Substitutions in a minibinder against a bacterial restriction endonuclease

The target is a bacterial restriction endonuclease.

Target sequence: MKLFFRPKKVKMAPADIEHALAFAQQVVPTVNYLDSNQSNQLKILDDHFVSKIGEEAVRKVFVSLGCAVVGPDYDVYEGRRKSWAEDLFVEGTPLAVKTQKRTAANRYGLSWTFQNSPKRRDPVLQSPDAWVCFVLCNDHAGQYDCVVLPPVRVGELRFREPRLAHLKGKKKVVYFEDLKPRFGK

Starting binder sequence: MSEEEKLIAFIEEFDKRLKQAVKDGKSREFLVNFSEKAKKRVSDRPVAVLLMNLIIKNIEKKIN

A model of the two together, with the target as the first chain:
């Protein structure tokens, strides 16, 4: 996997947006949206949409560096049954992708979360040699252009408790201020 | 109110008003026009439009 050492800006094409929307729409049969809280429904759809935008942005960066990339995986899996845990493979190396929207960053601080409850634990947390790529998605006026940060090994990350009390014990968080010293220039 | 909270409130109000219009016996043309106008107001947020389309589809199922 070819490494880069400075954040990369990525323009997202209308086709990328439409592909991610189609993926989010396919999630509908796997969840119950009807007569439920619209806030939760919007969050679920948006999380799936944003995750695919971020994965596609990372793919674009590595392709531009001349790497062979497998993924993103646009298949929808029911329940907990999945054949793969990895978001991308870059020249055979697994790469996890974590994406935050600018609007969420403005409200909660620029940060990325990992599931860490007794029932749902992100497997990457147990893999210090695994690679993670963090993405900031600039959601503005129907555009979703991204900033892709250099990949980092999980063992080099500083994990903190969430600042929001209701997330404590359920998630671990990586804040951008702890990543900033790692990026040159 | 945050922009996200405003958006959620808008979608909740859309759901309420669409359901009320169905109870009031408004025409299909009225319902389509109301829905299209509402979706235009958030057309820069495609996930919001997607959710509104799901709300419309659910209401159409209940009419049948």
């Amino acid at each position: 996997m070819k490494l880069f050492f400075r954040p990369k800006k990525v323009k997202m094409a209308p086709a990328d947006i439409e592909h991610a929307l189609a993926f989010a729409q396919q999630v509908v049969p796997t969840v119950n949206y009807l007569d439920s809280n619209q806030s939760n429904q919007l969050k679920i759809l948006d999380d799936h949409f944003v995750s695919k935008i971020g994965e596609e942005a990372v793919r674009k960066v590595f392709v531009s560096l001349g790497c062979a990339v497998v993924g993103p995986d646009y298949d929808v899996y029911e329940g907990r049954r999945k054949s793969w845990a990895e978001d991308l493979f870059v020249e055979g190396t697994p790469l996890a992708v974590k994406t935050q929207k600018r609007t969420a960053a403005n409200r909660y601080g620029l940060s990325w979360t990992f599931q860490n409850s007794p029932k749902r634990r992100d497997p990457v947390l147990q893999s210090p040699d695994a690679w993670v790529c963090f993405v900031l998605c600039n959601d503005h006026a129907g555009q979703y252009d991204c900033v892709v940060l250099p990949p980092v090994r999980v063992g080099e990350l500083r994990f903190r408790e969430p600042r929001l009390a209701h997330l404590k014990g359920k998630k671990k968080v990586v804040y951008f201020e702890d990543l900033k010293p790692r990026f040159g220039k | 109110m945050s922009e996200e909270e405003k958006l959620i409130a808008f979608i909740e109000e859309f759901d309420k008003r669409l359901k009320q219009a169905v109870k009031d016996g408004k025409s299909r043309e009225f319902l389509v026009n109301f829905s299209e106008k509402a979706k235009k107001r958030v057309s820069d947020r495609p996930v919001a439009v997607l959710l509104m389309n799901l709300i419309i589809k659910n209401i159409e199922k209940k009419i049948n």

All structures and outcomes described here are model predictions, and none comes from an experiment.

The first mutant, E4A/I55V, is predicted to bind the target far worse than the starting design. Binder E4 forms a salt bridge with target R107, which alanine cannot make, while binder I55 only grazes target Q38. Losing the charge pair is a plausible cause, but the mutant cannot be placed reliably on the target and neither substitution is tested alone. The starting design remains the current lead.

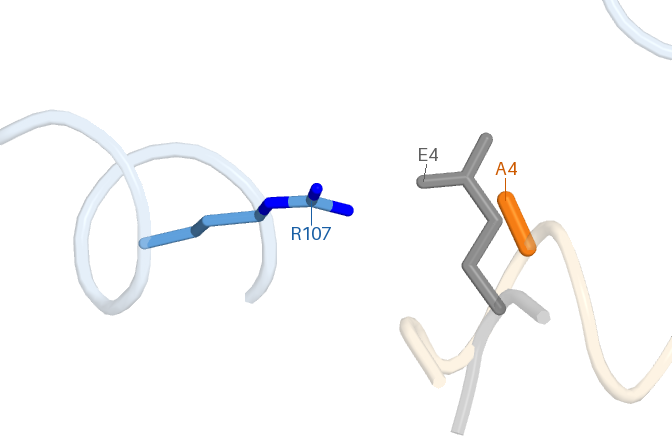
E4A is shown beside target R107, with the old side chain in gray, the new one in orange and the target residue in blue. Throughout, dashed lines are the polar contacts of just the one model drawn; the discussion ignores those that don't recur across predictions.

Introducing I8S/V47R into the binder sharply decreases its predicted affinity. In the lead, I8 rests against target S39, and V47 sits among target L45, D46 and F49. The mutant has no dependable bound structure. Arginine might in principle pair with D46, but its long, charged side chain probably fits poorly beside the two hydrophobic residues.

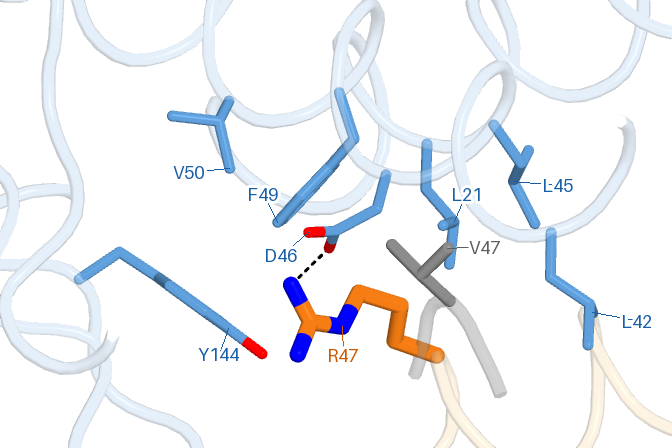
V47R is shown with nearby target residues, including L42, L45, D46 and F49.

Against the current lead, S2Y/L54M is predicted to make a better binder. In the binder's opening loop, S2 hardly reaches target R107, whereas tyrosine packs against it, as aromatic rings often do with arginine. In helix 3, L54 contacts target V28, and the flexible methionine lies against target L34 and L45 instead. Binder L50 also gains contact with target L21. Either substitution could be responsible, and both pass into the new lead.

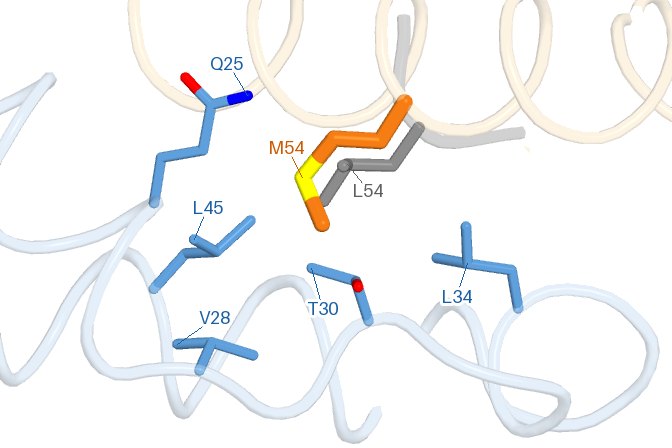
L54M is shown among target Q25, V28, T30, L34 and L45.

By the model's reckoning, D44N/P46N/N58Y is a much weaker binder than the current lead. Binder loop residue 44 keeps its backbone hydrogen bond to target G142 but loses its packing against A141. In helix 3, P46 packs against target L21 and Y144; asparagine retains the former contact and hydrogen-bonds to Y144. Binder residue 58 trades a hydrogen bond to target D35 for packing against Y33. A rigid, nonpolar proline may suit the start of this helix better than an amide does, although the three effects cannot be separated.

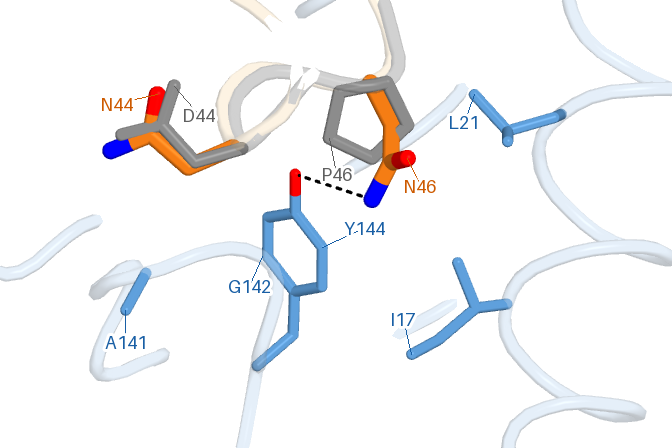
P46N and D44N are shown with target I17, L21, A141, G142 and Y144.

The I8T/I11K/L50N mutant is expected to bind far worse than the current lead. All three original side chains lie on the target: I8 against S39, I11 against Q38 and L42, and L50 against L21 and Q25. No trustworthy complex emerges for the mutant. Polar or charged replacements presumably remove useful hydrophobic surface from helices 1 and 3 together.

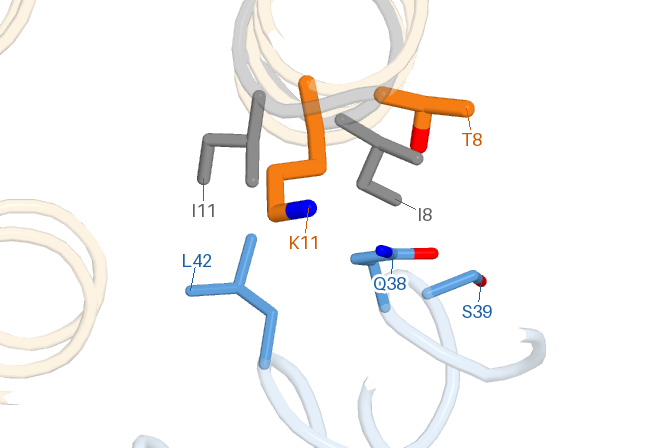
I11K and I8T are shown near target Q38, S39 and L42, with the mutant laid onto the earlier design's pose.

Introducing Y2S/K57E lowers the computed affinity. Returning binder position 2 to serine removes the packing against target R107. Binder E5 also loses its salt bridge to that arginine, and binder I11 loses contact with target L42. At position 57, lysine has no lasting contact and glutamate only brushes target Q25. The result suggests that Y2 helps hold the binder against R107, though K57E may share the blame.

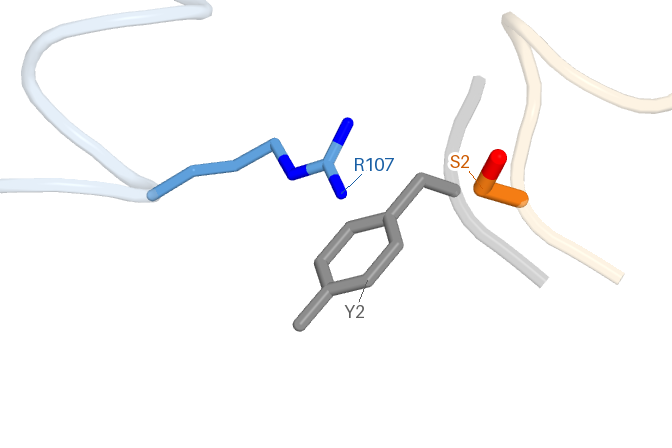
Y2S is shown beside target R107.

Against the current lead, K19R/K62H is predicted to leave binding about the same. Both binder lysines form salt bridges with target D35. Afterward R19 scarcely meets that residue, and H62 has no consistent partner. These bridges appear to contribute little, as is common for charge pairs that compete with water. Neither substitution is kept.

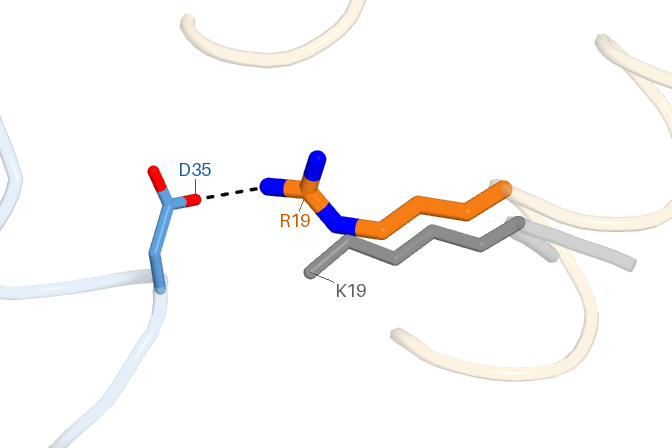
K19R is shown beside target D35.

The model rates R45H/N58A a stronger binder than the current lead. Binder loop residue 45 makes no stable target contact as either arginine or histidine. In helix 3, N58 gives up its hydrogen bond to target D35, and alanine lightly touches target L34. Binder V47 meanwhile adds target L42 to its contacts. Alanine favors helices and may steady this one, but the contacts alone do not settle the cause. Both substitutions are carried forward.

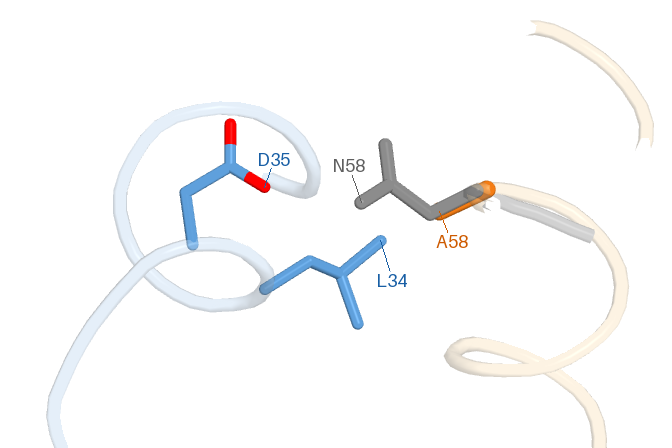
N58A is shown with target L34 and D35.

The E5Q/M54F mutant is modelled as a far worse binder than the current lead. In the lead, E5 forms a salt bridge with target R107 and M54 packs against target L45. Glutamine lacks the charge for that bridge, and a rigid phenylalanine ring may not fit where methionine can bend. Both explanations are tentative because the mutant's position on the target is uncertain.

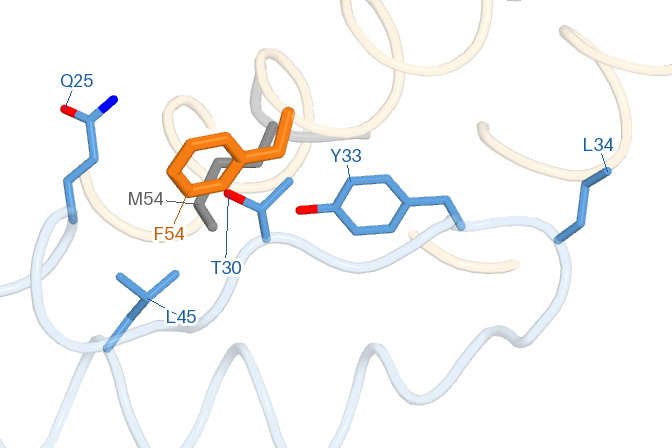
M54F is shown among target Q25, T30, Y33, L34 and L45.

Introducing P46I/V47Y greatly reduces the predicted affinity. Binder P46 lies against target L21 and Y144, and binder V47 against target L42, L45, D46 and F49. The model finds no convincing arrangement for the mutant. Both replacements offer ample nonpolar surface, so the likely problem is size and shape, with tyrosine in particular needing much more room than valine.

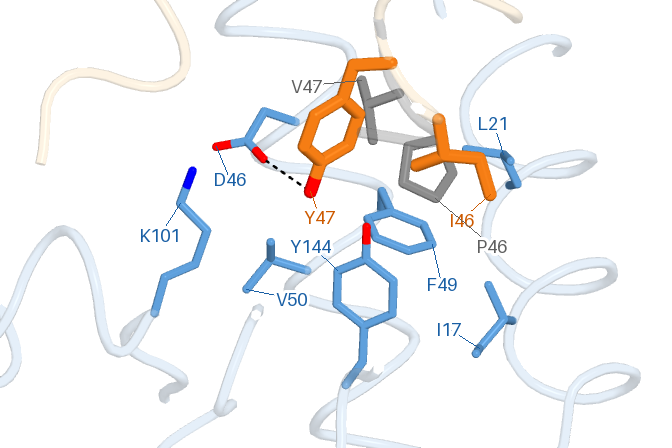
V47Y and P46I are shown with target residues including L21, D46, F49 and Y144.

Relative to the current lead, V32S/M54L is predicted to leave binding essentially unchanged. Binder position 32, in helix 2, has no regular target contact before or after. Leucine at 54 keeps the contact with target L45 and adds Q25 and Y33. Binder I55 and A58 gain packing against target Q38 and L34, respectively, while binder V47 loses target L42 and binder L51 loses target Q41. These changes may offset each other, and position 54 seems to accept either aliphatic side chain. The lead retains V32 and M54.

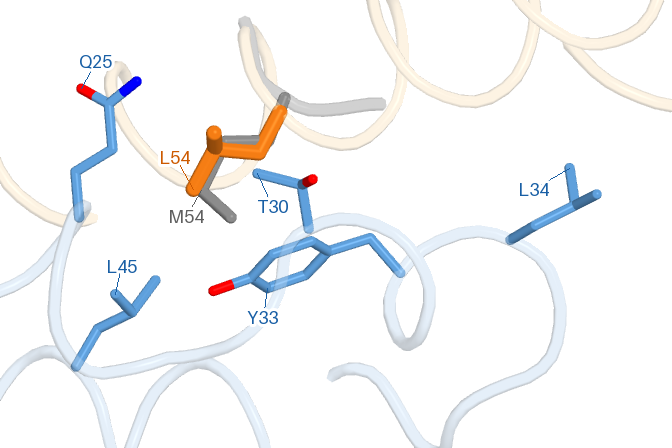
M54L is shown among target Q25, T30, Y33, L34 and L45.

By the model's reckoning, E12D/D44N/M52I binds more strongly than the current lead. In helix 1, E12 packs against target Q38, whereas the shorter aspartate hydrogen-bonds to target S39. Its binder neighbors adjust: I11 takes over from I8 against S39 and leaves target L42, while D15 packs against Q38 and now hydrogen-bonds to its backbone. Binder N44 preserves the contacts with target A141 and G142, and residue 52 has no persistent contact in either form. The rearrangement points toward E12D without isolating it. All three substitutions enter the lead, which also suggests that D44N was not the main liability in D44N/P46N/N58Y.

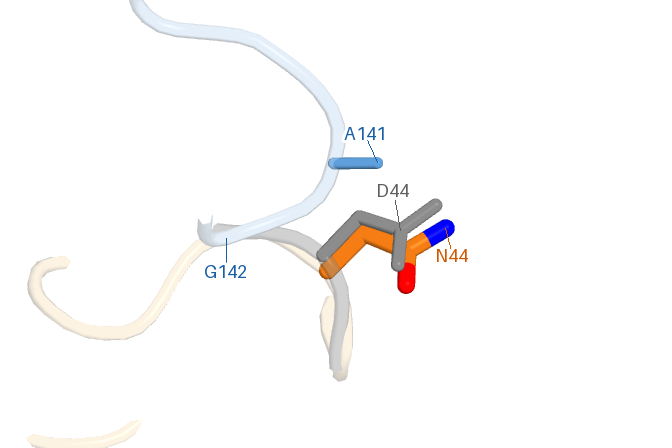
D44N is shown with target A141 and G142.

The D15E/K19E/L51V mutant is expected to bind far worse than the current lead. Binder E15 still hydrogen-bonds to target Q38, but lacks the backbone bond and packing of D15. Binder K19, which in this lead lies against target L34 and bonds to the backbone of S36, becomes a glutamate with no lasting contact. Binder L51 spans target Q38, L42 and L45, while the smaller valine reaches only L42. The binder shifts: I8 and L50 gain packing, but I11 and D12 lose target S39, and L18 loses target Y33. Any of the three substitutions could have loosened the fit.

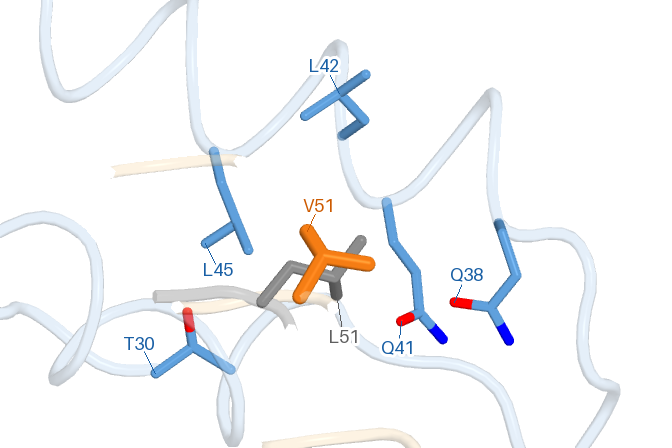
L51V is shown with target T30, Q38, Q41, L42 and L45.

Introducing E4Y/E5P causes a large drop in computed affinity. Binder E4 now only skims target T103, and tyrosine packs against target L42 instead. Proline at 5 abolishes the salt bridge to target R107 and, lacking a backbone amide hydrogen, may also distort helix 1. The binder moves, so that I8 meets target S39 and D12 bonds to the backbone of target Q38 and S39. In exchange, binder D15 loses its backbone bond to Q38, and binder L18 and K19 lose their packing against target Y33 and L34. The new contacts apparently do not compensate.

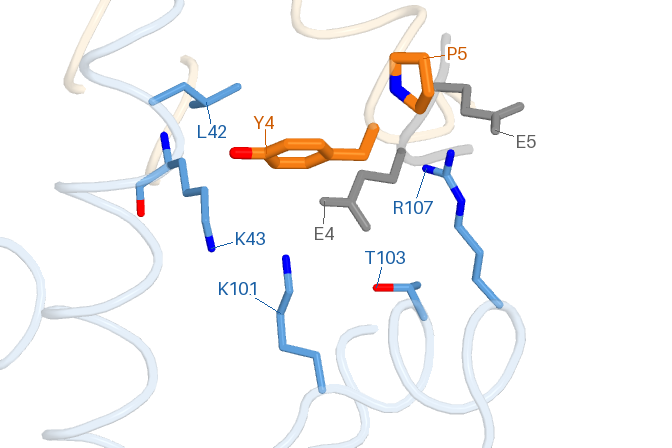
E4Y and E5P are shown with target residues including L42, T103 and R107.

Against the current lead, P46V/A48Q/A58S is predicted to make a much poorer binder. In the lead, P46 fits against target L21, G142 and Y144, A48 just reaches target L42, and A58 rests on target Y33. The mutant yields no reliable complex. This is another large loss involving P46, although a bulkier residue at 48 or a polar one at 58 could also contribute.

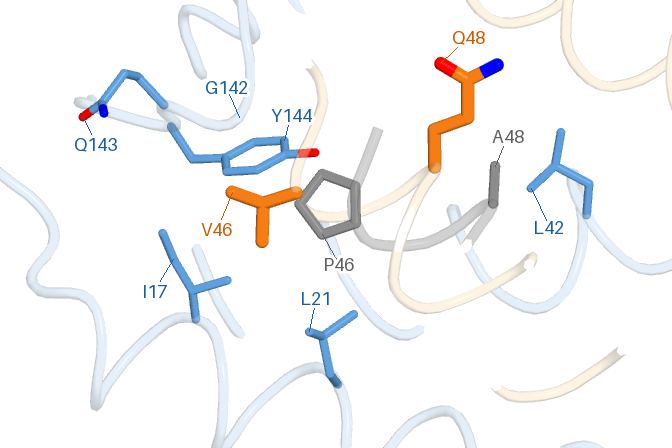
P46V and A48Q are shown near target L21, L42, G142 and Y144, with the mutant laid onto the earlier design's pose.

The best design is therefore the lead carrying S2Y/E12D/D44N/R45H/M52I/L54M/N58A, which is predicted to bind far better than the starting design and has a confidently modelled interface.

Final binder sequence: MYEEEKLIAFIDEFDKRLKQAVKDGKSREFLVNFSEKAKKRVSNHPVAVLLINMIIKAIEKKIN

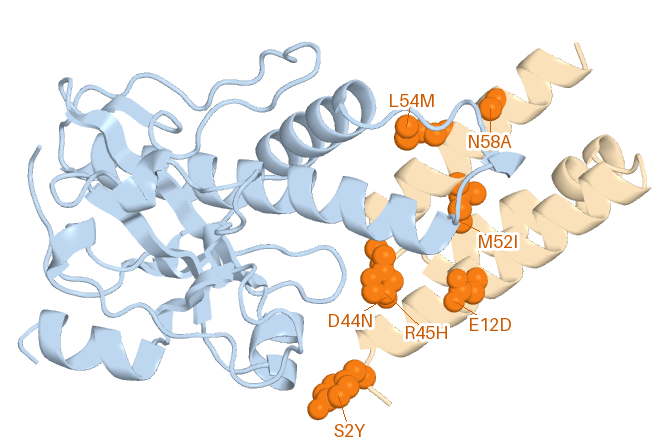
The final complex is shown with the target in pale blue, the binder in pale orange and the side chains that differ from the start as orange spheres.

For this target, the predictions favor a closely fitted hydrophobic face on binder helix 3: proline at 46 against target L21 and Y144, a compact valine at 47 beside target L45 and F49, leucines at 50 and 51, methionine or leucine at 54, and alanine at 58 against target Y33. The preceding loop bonds to target G142 through its backbone and accepts aspartate or asparagine at 44. Toward the binder's N terminus, they favor tyrosine at 2 and glutamate at 5 near target R107, isoleucine at 11, and short hydrogen-bonding aspartates at 12 and 15 for target S39 and Q38. Salt bridges to target D35 appear dispensable.

Because the substitutions come in groups, each preference is an inference. With that caution, the predictions argue against replacing binder P46, putting large or charged residues at 47, placing an aromatic ring at 54, removing the charge at 5, and shrinking the central hydrophobic side chains or making them polar.